# Designing a nanobody against a DUF488 domain-containing protein

The target is a DUF488 domain-containing protein from Planctomycetota.

Target sequence: MSVGIKTKSIYDEGTPGEGFRLLVMRRWPRGIRKTRIDEWDRDLSPSLGLLNDWIKKKIHFKEFKKRYVNEMRGSLQRQKIQLLAERAEKETIILLCHEEEDTYCHRKMLKELIDKCR

Starting nanobody, numbered sequentially along the chain: QVQLVETGGGLVQAGGSLRLSCAASGNINLLSRMGWFRQAPGKQRELVAAIDSFEMINYADSVKGRFTISRDNTKGSVYLQMNSLKPEDTAVYYCAARLFLAPRGHYSYWGRGTQVTVSS

In silico complex, binder last:
Amino acid sequence: MSVGIKTKSIYDEGTPGEGFRLLVMRRWPRGIRKTRIDEWDRDLSPSLGLLNDWIKKKIHFKEFKKRYVNEMRGSLQRQKIQLLAERAEKETIILLCHEEEDTYCHRKMLKELIDKCR
Amino acid sequence: QVQLVETGGGLVQAGGSLRLSCAASGNINLLSRMGWFRQAPGKQRELVAAIDSFEMINYADSVKGRFTISRDNTKGSVYLQMNSLKPEDTAVYYCAARLFLAPRGHYSYWGRGTQVTVSS
């Protein structure tokens, strides 16, 4: 019923008609069939370099967030974020990644970036 | 604002090979998937092969093991290598492209098509 940007783990149960399901991950999540998503996008996920630095604990979350937001200022990323913002005025978009919680996940940061364009 | 131009069609004997190319121009960075469709006289247009910018590939069952799709991400070009061609592969082959966030299965841009004719 409500339109806009929502965030979920890809491992949470889906609901029929919940919205356009956009997977934002560098690698395909384990155990997930293609029918669980409407589109897979890597360009709005952290770069491999940033992700590796985070996973290997070379950087804190504050630095991870700063670099991720900066990566989303790329020309292609800005175009995609603008398109998402425009579509979110008319329908619900579900941003999916593998993390169970939003706290340290780029999907929450991406939602915030999209919402600022609305 | 995307243009697709196919090349490489022609006449070939059964068992032969052809390589189709599709050049994309315009605002190609927002294309999420490109592919090849074909339409034989009196039949519906059908997907042959598709590839996205993240290397996920789908083939029609009728061409698996004989056709190979590939993509040059830097040029936005897509290729279809067709081996072991059969007369039933005779069709007009169309290049098609899907925009980011388009409805599932919807291709927004289409080339004019290139004829492939396989003689027995």

All structures and binding changes here are computed, not measured, and each outcome reflects how a structure prediction model rates that variant's interface.

## L31I, F54Y, F100Y and L101M

The nanobody's L31 has no lasting target contact, while F54 lies against target D41 and R42. In CDR3, F100 touches target L22, E39, D41, K80 and L84, and L101 meets F20, L83, L84 and R87. What do four conservative mutations do?

The mutant ranks better and becomes the current lead. Y54 hydrogen-bonds to the target's R42 backbone and Y100 to D41, while M101 adds L22 and I93 to its hydrophobic contacts. Extra hydrogen bonds and a flexible methionine plausibly improve the fit, though no mutation is isolated.

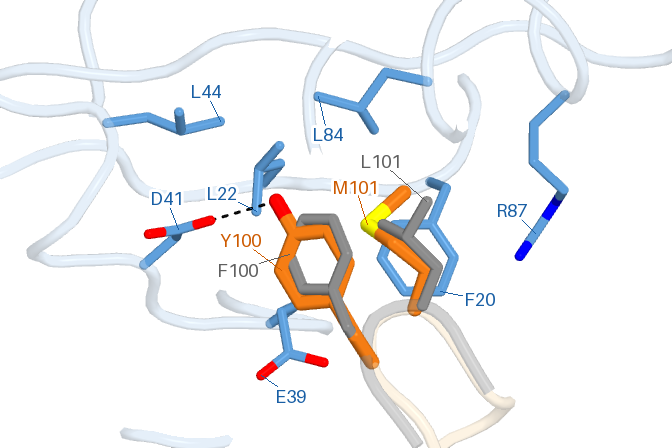
L101M and F100Y near target F20, L22, E39 and D41, with old side chains gray, new ones orange and target residues blue. Each close-up shows one of several predicted models, with close polar atoms joined by dashes; the text follows the consensus of the predictions, so the two can differ.

## Y100E and M101L

The binder's Y100 rests on target E39, D41, K80, L83 and L84, with M101 in the neighboring hydrophobic patch. How do glutamate and leucine compare?

They rank far worse, and the model finds no reliable binding arrangement. Leucine served at 101 in the starting design, so suspicion falls on glutamate, which would bring negative charge near target E39 and D41.

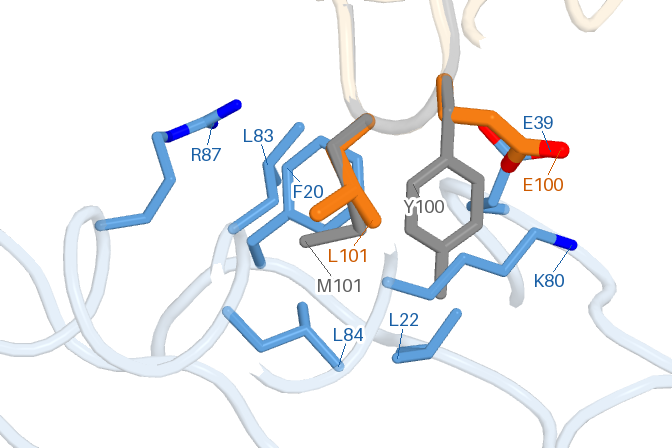
M101L and Y100E, laid onto the earlier design's pose, near target L22, E39, K80 and L84.

## L30F and L99P

In CDR1, L30 only grazes target L76, Q79, K80 and L83, and in CDR3, L99 brushes E39. What follows from a ring at each position?

The calculation favors the pair, and both are carried forward. F30 sits against target Q79, K80 and L83, suggesting that a larger side chain fills this helical surface better. P99 still only brushes E39, although it may stiffen the loop.

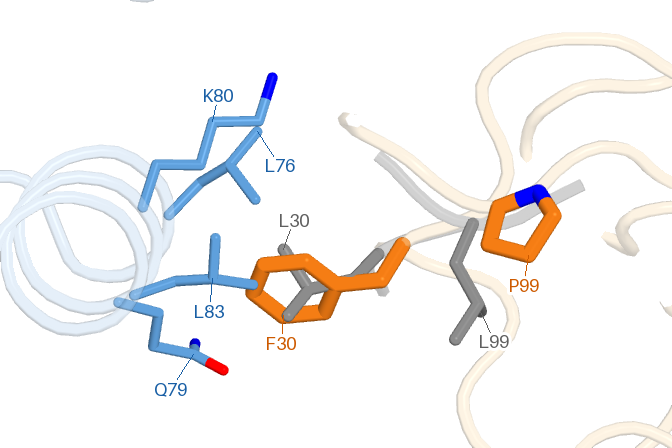
L30F and L99P, with target L76, Q79, K80 and L83.

## F30Y and R104H

The binder's F30 covers target Q79, K80 and L83, while R104 skims K34, T35, I37 and D38. How do tyrosine and histidine fare?

This mutant scores below the current lead. Y30 hydrogen-bonds to target Q79 but loses K80, H104 makes no lasting contact, and the binder's R98 loses its salt bridge to E39. These losses probably outweigh the new bond.

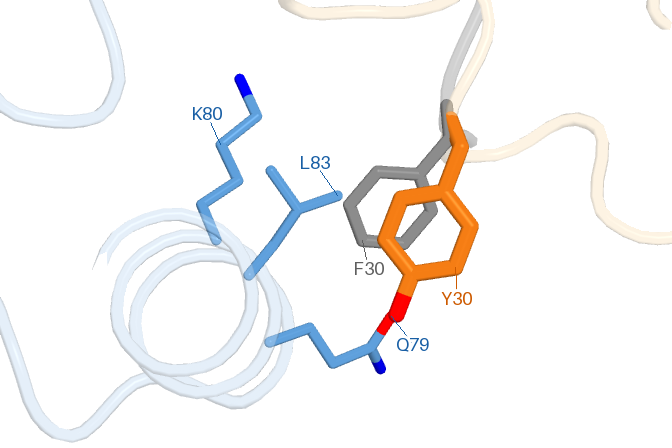
F30Y beside target Q79, K80 and L83.

## P99Y and Y100I

The binder's P99 lightly touches target E39, while Y100 packs against it and hydrogen-bonds to D41. What if the tyrosine moves one position earlier, leaving isoleucine behind?

By the model, the mutant is far less likely to bind, and its placement is uncertain. Isoleucine offers neither the flat ring nor the hydroxyl, and replacing proline could also reshape the loop.

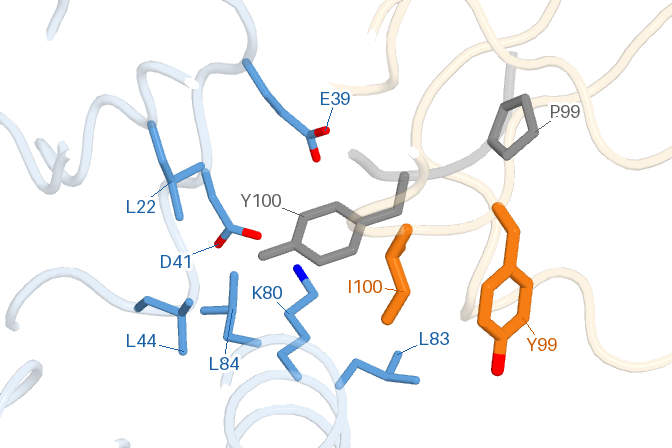
Y100I and P99Y, with target E39, D41, K80 and L83.

## S53R, I57Y and G105D

S53 and I57 in CDR2, and G105 in CDR3, have no persistent target contacts. What does changing them do?

The trio is predicted to be advantageous and joins the current lead. Y57 hydrogen-bonds through its backbone to target K34, F30 gains target L76, and R53 and D105 stay out of contact. The benefit may come from loop positioning, as the new bond needs no particular side chain.

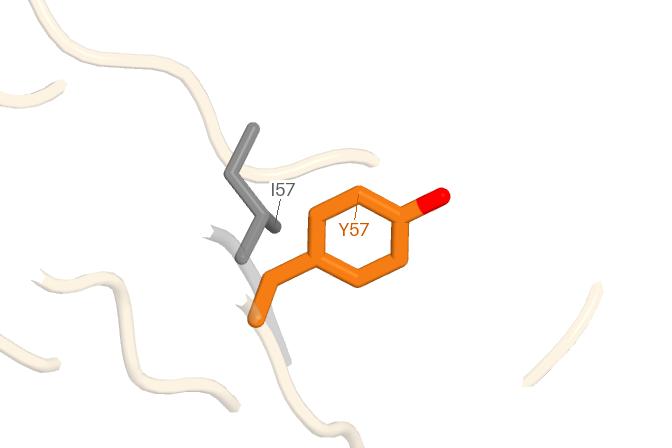
I57Y, with no target residue close enough to be drawn.

## N29P, Y100W and M101T

The binder's N29 grazes target L76, Y100 bonds to D41, and M101 touches F20, L22, L83, L84 and I93. How does the interface respond to proline, a larger ring and a small polar residue?

The calculation strongly disfavors them and yields no dependable pose. Tryptophan may crowd its site and threonine may underfill the hydrophobic patch, but neither effect is separable from the proline's.

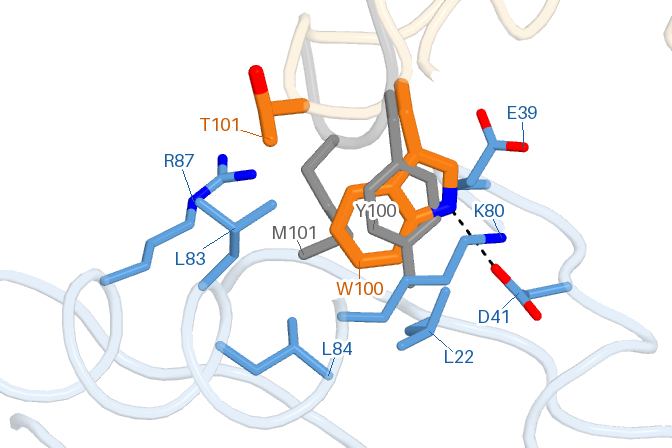
Y100W and M101T near target L22, E39, D41 and L84.

## F30Q and S32P

The binder's F30 now spans target L76, Q79, K80 and L83, and S32 hydrogen-bonds to E39. What happens with glutamine and proline?

The mutant ranks far worse. Q30 makes just a hydrogen bond to target Q79, while P32 touches E39 without bonding to it. As with Y30, a bond to Q79 seems insufficient to offset losses elsewhere.

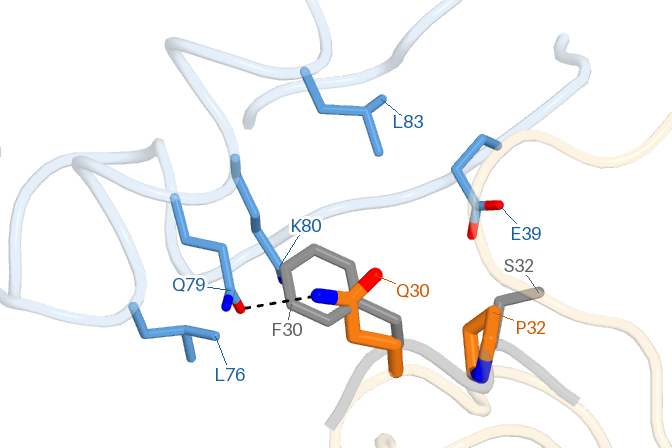
F30Q and S32P, with target E39, L76, Q79, K80 and L83.

## N29S, D52N and N58D

The binder's N29 and D52 brush target L76 and W40, respectively, and N58 has no regular partner. What comes of shortening the first and moving a negative charge from 52 to 58?

The set is predicted to be tolerated, ranking about level, and is not kept. S29 and N52 remain peripheral, D58 forms a salt bridge with target K34, and R104 loses target T35. A new salt bridge need not bring a net gain.

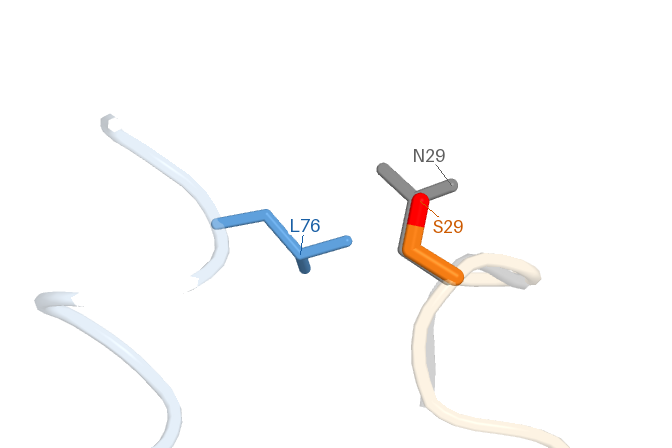
N29S beside target L76.

## S32L, Y54K and Y100F

The binder's S32, Y54 and Y100 hydrogen-bond to target E39, the R42 backbone and D41, respectively. What if all three hydroxyls go?

The mutant scores far below the current lead, with no convincing placement. Phenylalanine served at 100 initially, so leucine beside acidic E39, lysine near basic R42, or the combined loss of bonds seems likelier to be responsible.

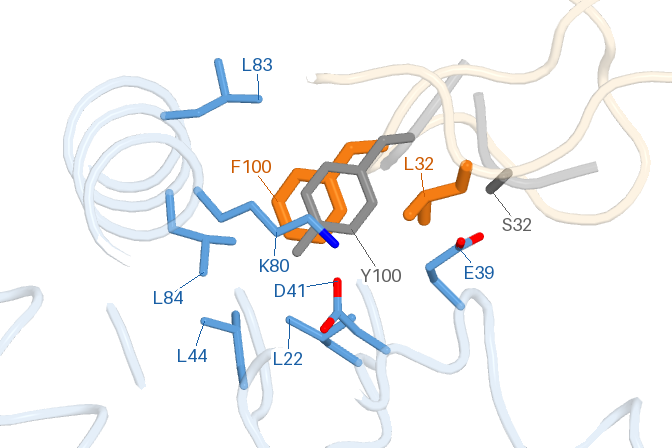
Y100F and S32L near target E39, D41 and K80.

## Y54L and Y100E

The binder's Y54 lies on target W40 and R42, and Y100 on E39, D41, K80 and L83. How do leucine and glutamate serve?

They are predicted to be severely damaging, leaving the pose unresolved. Glutamate again accompanies a large drop, consistent with charge repulsion, so little can be learned about leucine.

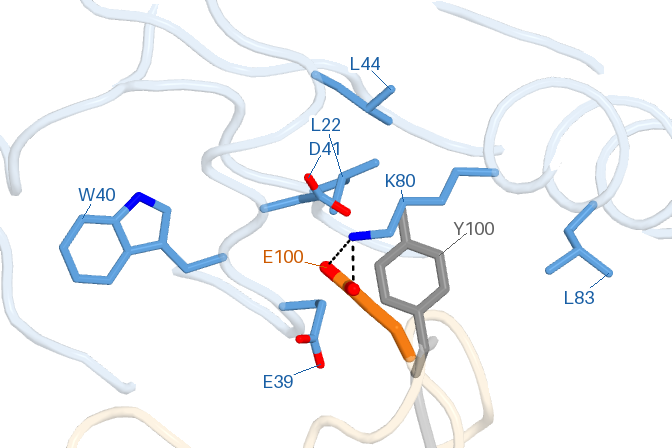
Y100E near target E39, W40, D41 and K80.

## N29S and E55G

The binder's N29 skims target L76, while E55 has no stable contact. What is the effect of trimming both?

The ranking is essentially unchanged, and the current lead stays. S29 still skims L76 and G55 makes no steady contact, so neither original side chain appears important.

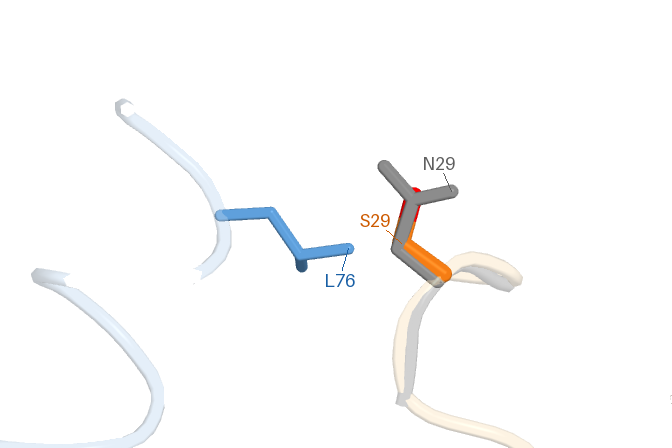
N29S next to target L76.

## Y54T and R104Y

The binder's Y54 packs against target W40 and R42, while R104 touches T35 and hydrogen-bonds to the I37 backbone. Where do threonine and tyrosine leave the design?

It is much less likely to bind, by the model. T54 keeps target W40 but loses R42, and Y104 has no sustained contact. Both replacements may lack the reach or geometry for the original bonds.

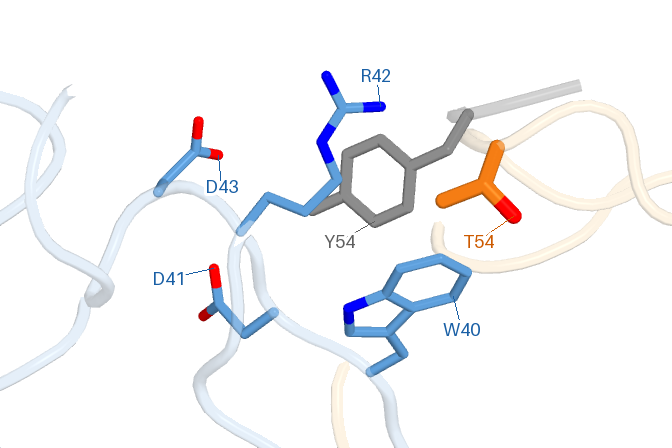
Y54T beside target W40, D41, R42 and D43.

## F30H, Y54Q, Y100Q and M101I

The binder's F30 touches the target helix around K80, Y54 meets R42, Y100 meets D41, and M101 reaches F20 and I93. What do three more polar residues and a branched one do?

They rank far worse, and the model cannot settle on a pose. Losing so much aromatic packing is a plausible cause, though individual contributions are unknown.

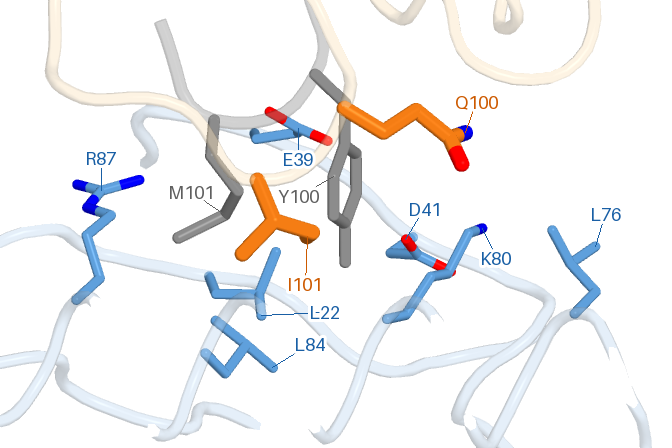
M101I and Y100Q near target L22, E39, D41 and L84.

## R98F and R104I

The binder's R98 forms a salt bridge with target E39 and bonds to the D38 backbone, while R104 bonds to the I37 backbone. How do hydrophobic side chains compare?

The calculation heavily disfavors them. F98 has no steady contact, and I104 merely rests on target D38. This acidic stretch, with its available backbone oxygens, probably suits arginine's charge and hydrogen-bond donors.

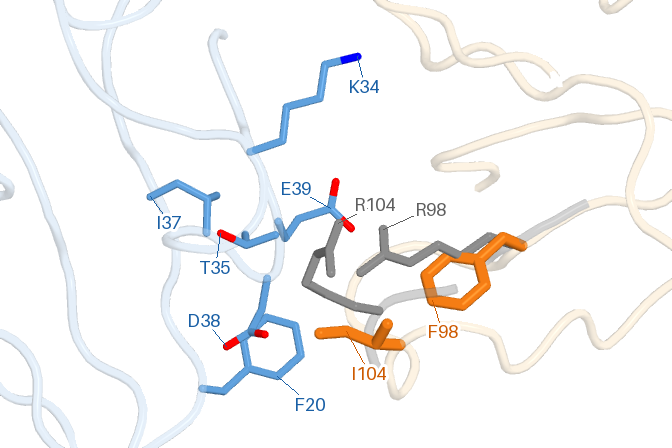
R104I and R98F near target T35, I37, D38 and E39.

## R33T and D52N

The binder's R33 has no lasting target contact, and D52 only brushes target W40. What does removing both charges do?

The mutant scores above the current lead and replaces it. T33 remains out of contact and N52 still brushes W40, so the contacts do not explain the gain. D52N also appeared in a neutral mutant, but neither mutation is tested alone.

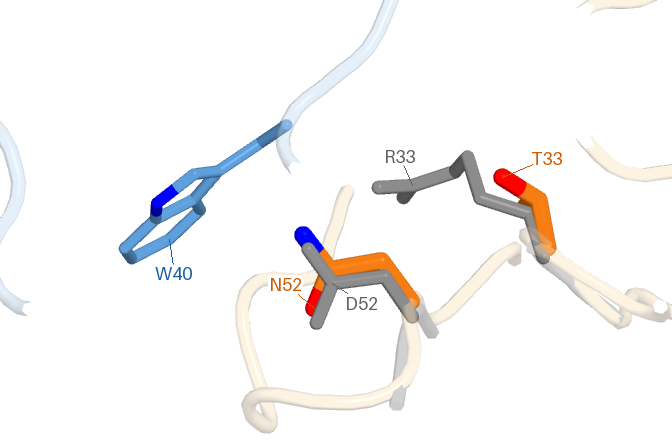
D52N and R33T, with target W40.

## What this target wants

The best design ranks far better than the start and has a confidently predicted interface. It carries L30F, L31I, R33T, D52N, S53R, F54Y, I57Y, L99P, F100Y, L101M and G105D.

Final sequence: QVQLVETGGGLVQAGGSLRLSCAASGNINFISTMGWFRQAPGKQRELVAAINRYEMYNYADSVKGRFTISRDNTKGSVYLQMNSLKPEDTAVYYCAARPYMAPRDHYSYWGRGTQVTVSS

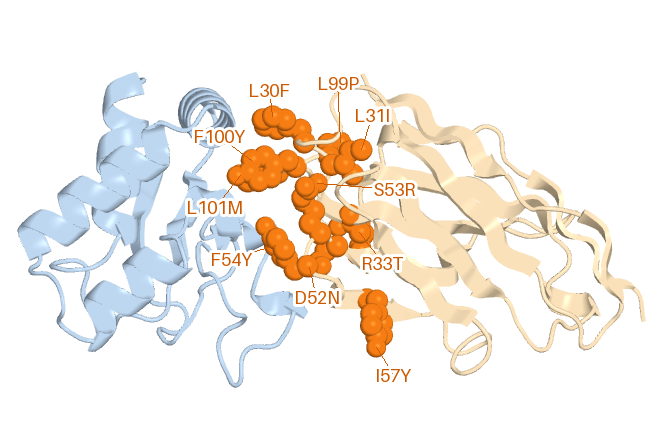
The final complex, with the target pale blue, the binder pale orange and side chains that differ from the start as orange spheres.

The predictions favor three aromatic residues on the binder: phenylalanine at 30 against target L76, Q79, K80 and L83, tyrosine at 54 against W40 and R42, and tyrosine at 100 bonding to D41. They also favor a long hydrophobic side chain at 101, with methionine reaching target F20, L22, L83, L84 and I93.

Around this core, the favored design pairs S32 and R98 with target E39, and R104 with the target backbone around K34. The binder's M56 packs against target W28, K34 and W40, while the Y57 backbone bonds to K34.

The calculations argue against acid at 100, nonaromatic residues at 30, 54 or 100, a small polar residue at 101, and loss of the arginines at 98 and 104. These preferences all come from combined mutations, so the role of any single position remains an inference.